# A nanobody against Csm3 from Succinivibrio

The surface this nanobody covers on Csm3, a CRISPR-associated protein, is made of loops, short stretches of strand and the side of a helix. It mixes hydrophobic side chains with exposed backbone and a few charges.

Target sequence: MRSKLTVTFLSDWQISSGIGDGYLADSMLVRNDKGLPYIPGRALKGALREGAWILSKSGRKDLKDALDLFFGTGKDNRKDNPKENHSGITYIRSAQLPEALTSLLPKDRGACEGVISDLTCNRIQTALEDDQVKDGSLRSAECGIPGLVFESELEIDSTGLKVSDEWIKQYFTAVCATVKSMGANRSRGLGNCEILINGEKPQKITLPKEVEALV

Starting nanobody: QVQLVESGGGLVQAGGSLRLSCTASGRTLDDYLVAWFRQAPGKERDRVSAILFETGSTWYHDSVKGRFTISRDNAKNTVYLQMNSLKPEDTAVYYCAARPLLTASNLNPPEYWGQGTQVTVSS

Backbone model:
Amino acid sequence: MRSKLTVTFLSDWQISSGIGDGYLADSMLVRNDKGLPYIPGRALKGALREGAWILSKSGRKDLKDALDLFFGTGKDNRKDNPKENHSGITYIRSAQLPEALTSLLPKDRGACEGVISDLTCNRIQTALEDDQVKDGSLRSAECGIPGLVFESELEIDSTGLKVSDEWIKQYFTAVCATVKSMGANRSRGLGNCEILINGEKPQKITLPKEVEALV
Amino acid sequence: QVQLVESGGGLVQAGGSLRLSCTASGRTLDDYLVAWFRQAPGKERDRVSAILFETGSTWYHDSVKGRFTISRDNAKNTVYLQMNSLKPEDTAVYYCAARPLLTASNLNPPEYWGQGTQVTVSS
């Protein structure tokens, strides 16, 4: 089973390597080989896994089993025997800016630098301690702008599964709808996003009432 | 090419409510991220809430979450901000802004802004 994912940010967002440039920001967005901001597949999978974990809290066994099957073991379901831990059957590509958009860039990376800088901003961040601003804690971070749309692909080896492809599609649509943010500083309002699978809105999904409350 | 007109601002007592409207002309907002911003005197302009016009997905700043509701009416090409339980710190000029989604357009397309509407919350 192969499906297209899109991630649209509604706010400033931060998916960073933790390495700053020393002059403009204390941390920088991760970039691909073309120097463009992107979402690593592991970060996108982690966000979706968090959504799947939220669904599993509904108490339904099928949603708990789906978390384990599709996303494998993580810190929330780690097995005592390390050999029973696994990575699941869901494969997620890194999300990139759309090809149509990136085809507008100059071929010379040096000429692209000004255009790429328009996709980002620097944001001053304050560390908090006991809900109060900590003295000497101002930091700068490179953030992506809102309105960027990233494209990825989700792949599942559904061969031999007892669940139908239609059930899997409904499950991942619910998982995507559960994710409201990703990246750093989400508690400070960064990284708010909408994730769609195959461009589908969550208007015809048959969700249990308890799951609808979570999305 | 998109023109935005805000309305619904005014003076209200603390605890009261106002509903702001932002109506677009020139183009539909279908491929736009629409946001409300506010700017108090001497402060920077802050994003308050946002909506993906086509899908209806929303975002709220923590300072307004639970009190403010953003919505849209596709047929009227209009975005609303329902502001409840207003506080004196909500006093600001409120601006509507629209940005095209960056899918297949210019990497730096124009961002459209309304003229702003004053909201004043008396204590």

Numbering is sequential along each chain, not an antibody scheme. All structures and outcomes here are computed, not measured. Each mutant is compared with the working design, the best so far.

## S to N at position 57, A to V at position 104

Binder S57 in CDR2 hydrogen-bonds to target E194, while binder A104 in CDR3 grazes target A100 and L101. The pair is worth a look, because it greatly impairs predicted binding. No reliable pose emerges. Both replacements are larger, so crowding at either site is possible.

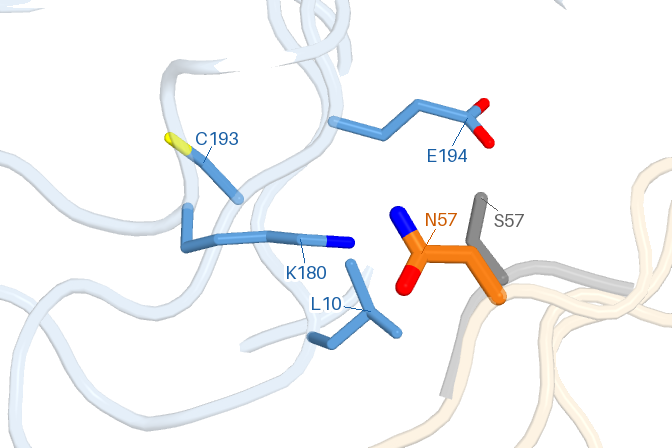
S to N at position 57 near target L10 and E194, with old side chains gray, new ones orange and target residues blue. Throughout, dashed lines are the polar contacts of just the one model drawn; the discussion ignores those that don't recur across predictions.

## L to Y at position 52

Binder L52 in CDR2 rests on target T8, L10 and E194. This edit greatly weakens predicted binding, and the model cannot settle on a complex. The site probably suits leucine better than a long, rigid aromatic ring.

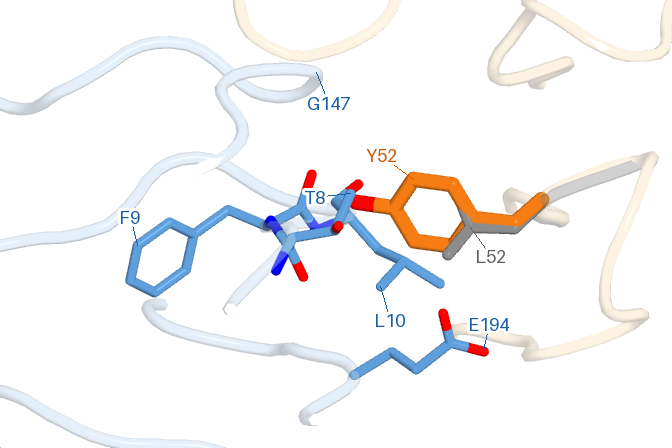
Y replacing L at position 52, overlaid on the earlier pose near target T8, L10 and E194.

## R to Y at position 99, L to I at position 102

In CDR3, binder R99 hydrogen-bonds to the backbone of target P146. Binder L102 pairs its backbone with target G147 and lies against target L148. Predicted binding after these edits is much weaker, with no dependable pose. Losing arginine's hydrogen bond may matter, but the edits cannot be separated.

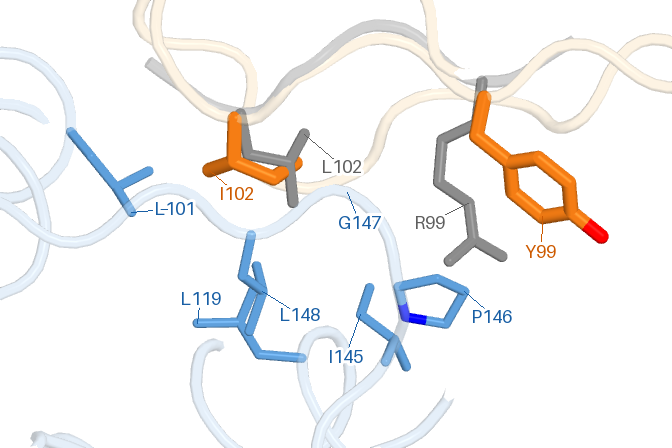
R to Y at position 99 and L to I at position 102 near target P146, G147 and L148.

## Y to F at position 32

Binder Y32 in CDR1 has no lasting contact with the target. Removing its hydroxyl improves predicted binding, and this mutant becomes the working design. F32 makes no steady contact either, so the interface does not explain the gain.

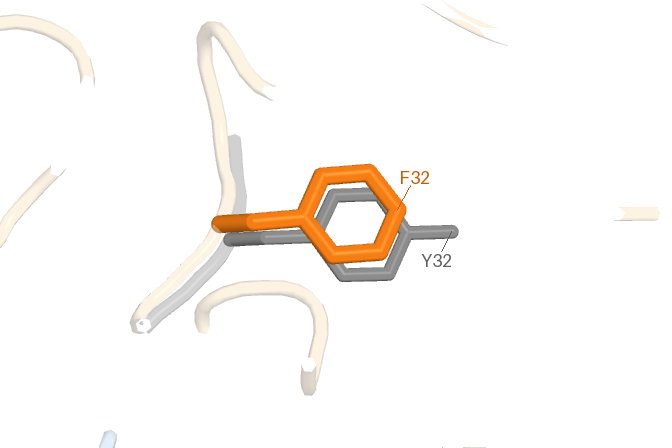
Y to F at position 32, with no target residue close enough to draw.

## E to D at position 54, P to L at position 109

Binder E54 lies against target K201 and forms a salt bridge with it; binder P109 has no stable contact. These edits strengthen predicted binding, and both are kept.

The shorter D54 retains the salt bridge without the packing, and L109 brushes target L119, I145 and L148. Binder T103 loses touch with target V149. Leucine may help by reaching toward hydrophobic surface, though neither edit is tested alone.

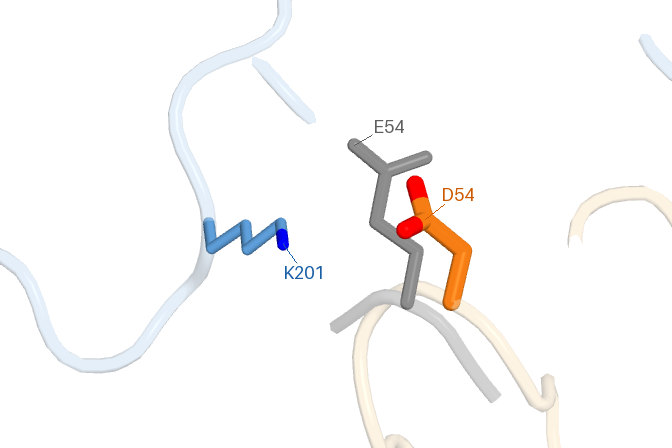
E to D at position 54 beside target K201.

## L to V at positions 102 and 107, E to Y at position 111

Binder L102 contacts target G147 and L148, binder L107 leans on target L101 and L104, and binder E111 has no steady partner. Predicted binding after these edits is stronger, and all three enter the working design.

V102 now pairs its backbone with both target G147 and V149, and packs against target L101 and L148. V107 keeps only target L101, and Y111 grazes target P146. Binder R47 gains a salt bridge to target D12, and binder D54 and T103 regain their packing, while binder L33 leaves target L10. Valine favors an extended backbone, which may assist the strand pairing, but the credit belongs to the set.

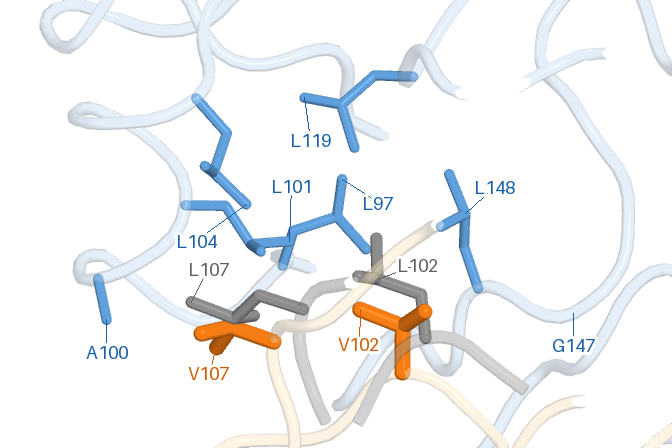
L to V at positions 102 and 107 near target L101, L104, G147 and L148.

## W to T at position 59

Binder W59 covers target L10, S11 and N192 and hydrogen-bonds to the backbone of target G189. The edit deserves attention because it sharply impairs predicted binding, so tryptophan stays.

T59 still touches target L10 and hydrogen-bonds to N192, but the G189 bond disappears, as does binder R47's salt bridge. A small side chain apparently cannot replace the broad indole, which both covers surface and donates a hydrogen bond.

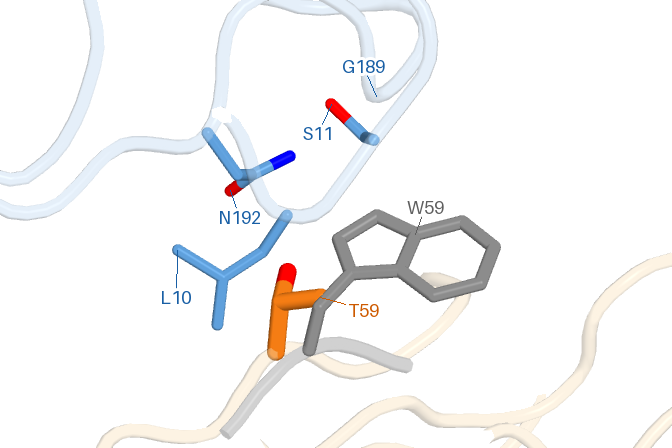
W to T at position 59 among target L10, S11, G189 and N192.

## V to M at position 102, T to V at position 103

Binder V102 pairs with the target strand at G147 and V149, and binder T103 rests on V149. These edits greatly weaken predicted binding. M102 keeps its packing but loses the backbone bond to target V149, and V103 has no steady contact. The strand pairing seems to fray, through either edit or both.

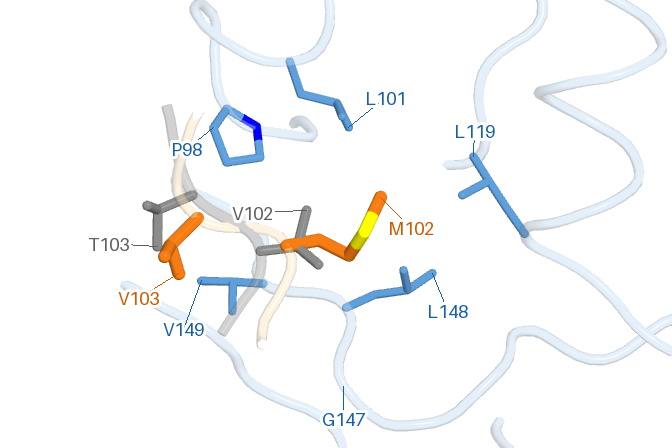
V to M at position 102 and T to V at position 103 beside target G147, L148 and V149.

## N to S at position 106, V to L at position 107, Y to E at position 111

Binder N106 has no regular partner, V107 touches target L101, and Y111 grazes target P146. Predicted binding after these edits, two of them reversions, is much weaker.

The pose shifts. S106 skims the target helix, L107 spreads over target L101, L104, L105 and V115, and E111 has no steady contact. Binder D54 loses its salt bridge to target K201, so extra hydrophobic contact here may come at the expense of the fit elsewhere.

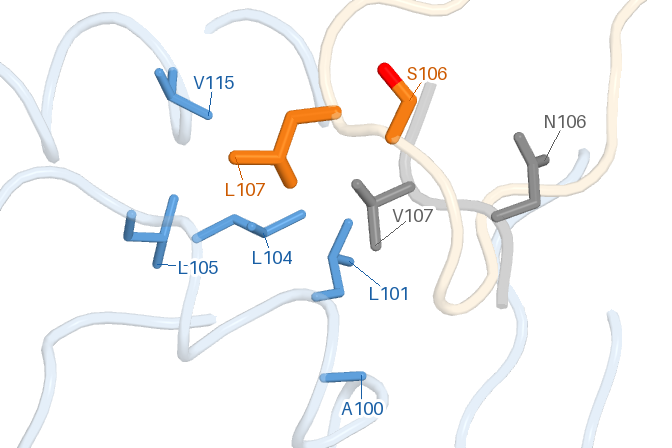
N to S at position 106 and V to L at position 107 near target L101, L104, L105 and V115.

## T to N at position 55, L to Y at position 101, L to N at position 109

Binder T55 hydrogen-bonds to target E194 and touches K201. Binder L101 lies on target G147 and V149, and binder L109 now sits against target L104 and S117 to L119. The combination severely impairs predicted binding, leaving no trustworthy pose. Putting a polar amide against target leucines at position 109 is one plausible cost among three.

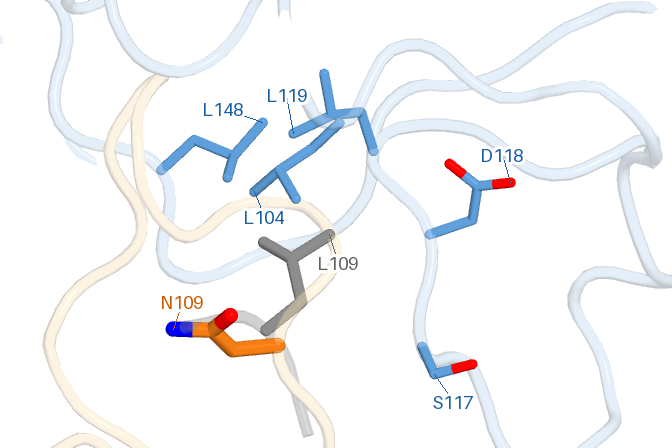
N replacing L at position 109, overlaid on the earlier pose near target L104 and L119.

## D to R at position 54, T to P at position 55, S to L at position 57

Binder D54 pairs with target K201, while binder T55 and S57 hydrogen-bond to target E194. These edits greatly weaken predicted binding, and no convincing complex forms. Arginine would face a like charge, and neither proline nor leucine offers a hydroxyl, so the polar cluster probably comes apart.

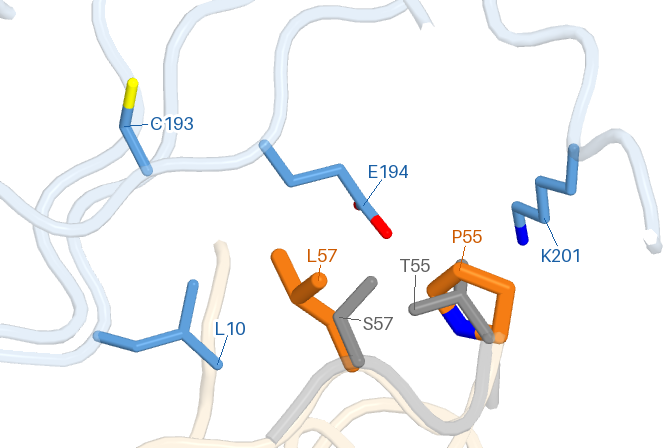
T to P at position 55 and S to L at position 57, overlaid on the earlier pose near target E194 and K201.

## V to D at position 107

Binder V107 packs against target L101. Predicted binding after this edit is far weaker, and the pose is unresolved. A carboxylate would likely have to shed water against the hydrophobic helix face, with little to compensate.

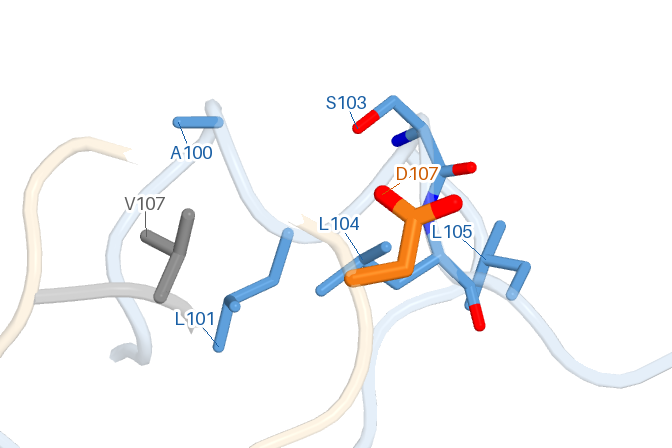
D replacing V at position 107, overlaid on the earlier pose near target L101, L104 and L105.

## A to I at position 50, T to K at position 55, A to L at position 104

Binder A50 grazes target L10, T55 bonds to target E194, and A104 now rests on target P98. This mutant is of interest because it greatly impairs predicted binding. No reliable pose is found. All three edits add bulk, and the lysine may also repel target K201.

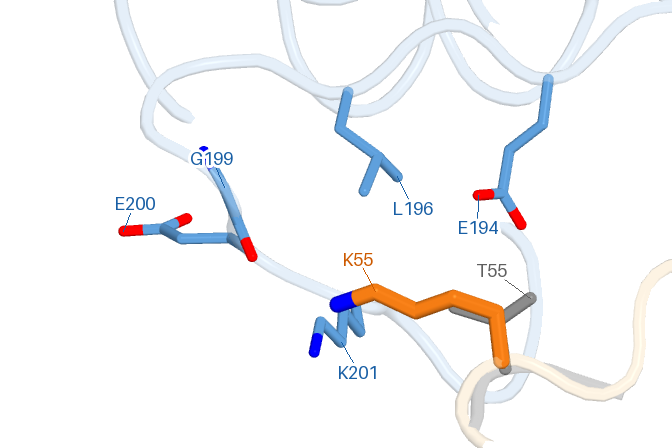
K replacing T at position 55, overlaid on the earlier pose near target E194 and K201.

## L to F at position 52, V to W at position 102, T to I at position 103

Binder L52 sits on target T8, L10 and E194, while V102 and T103 line the target strand around V149. These edits sharply weaken predicted binding and yield no settled complex. Crowding is a reasonable guess, consistent with the earlier tyrosine at position 52.

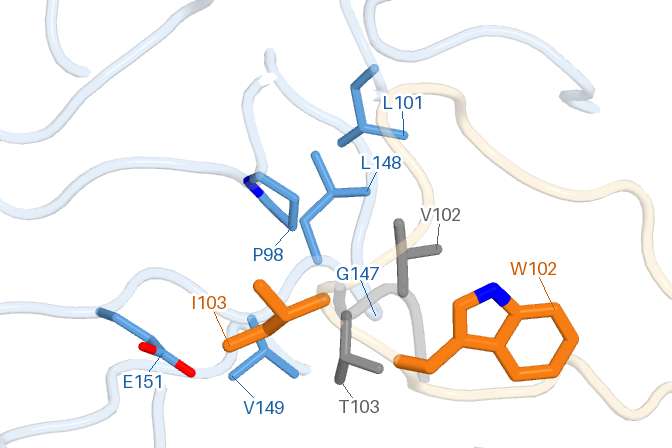
V to W at position 102 and T to I at position 103, overlaid on the earlier pose near target L148 and V149.

## R to F at position 99, V to L at position 102

Binder R99 bonds to the backbone of target P146, and V102 to that of target G147 and V149. Predicted binding after these edits is much weaker.

The nanobody adopts a different pose, with F99 on target W53 and I54, and L102 on target L55, A174 and I205. Since earlier working designs tolerate leucine at 102, suspicion falls on the loss of arginine.

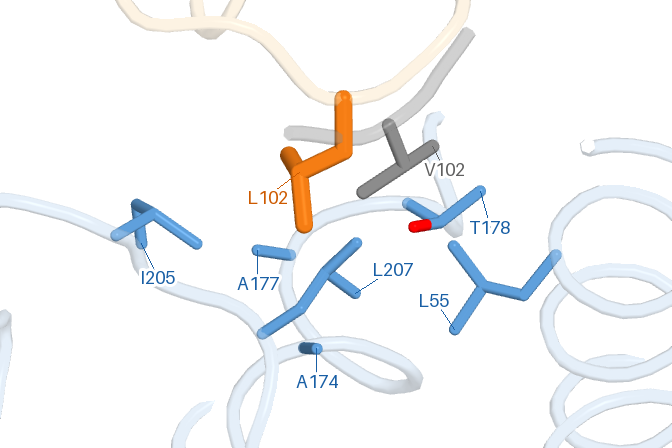
V to L at position 102 near target L55, A174 and I205, with the old binder overlaid on the new pose.

## L to P at position 52, V to N at position 102, Y to N at position 111

Binder L52 packs around target L10, V102 against target L101 and L148, and Y111 lightly against target P146. Together the edits greatly impair predicted binding, with no credible pose. Proline may distort CDR2, and asparagine at 102 would put a polar group between leucines.

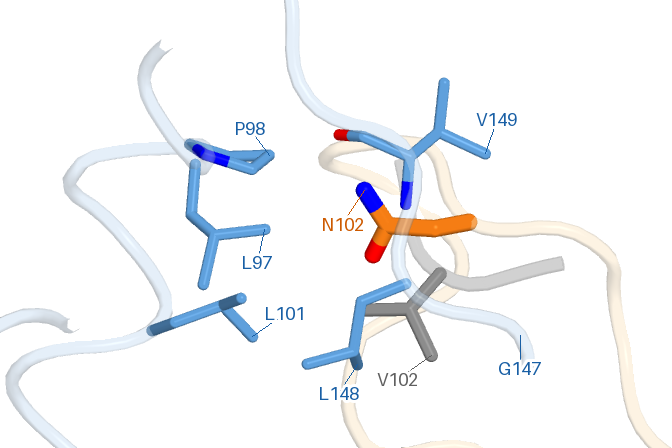
N replacing V at position 102, overlaid on the earlier pose near target L101 and L148.

## What this target wants from a binder

The best design carries F32, D54, V102, V107, L109 and Y111. Its modelled interface is confident, and its predicted binding is far better than at the start.

Final nanobody: QVQLVESGGGLVQAGGSLRLSCTASGRTLDDFLVAWFRQAPGKERDRVSAILFDTGSTWYHDSVKGRFTISRDNAKNTVYLQMNSLKPEDTAVYYCAARPLVTASNVNLPYYWGQGTQVTVSS

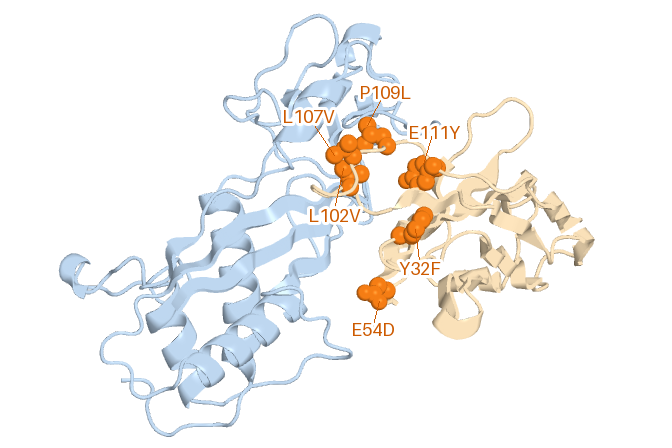
The final complex, target pale blue and binder pale orange, with side chains that differ from the start as orange spheres.

In CDR2, the predictions favor leucine at 52 and tryptophan at 59 around target L10, small hydroxyl side chains at 55 and 57 for target E194, and an acid at 54 for target K201. Framework R47 complements target D12.

In CDR3, they favor arginine at 99 for the backbone of target P146, and a compact valine at 102, flanked by binder L101 and T103, to pair with the target strand. Aliphatic side chains at 107 and 109 suit the leucine-rich surface nearby.

Single edits argue against tyrosine at 52, threonine at 59 and aspartate at 107. Combined edits suggest, less firmly, avoiding aromatics at 99, bulk at 102 to 104, and positive charge beside target K201.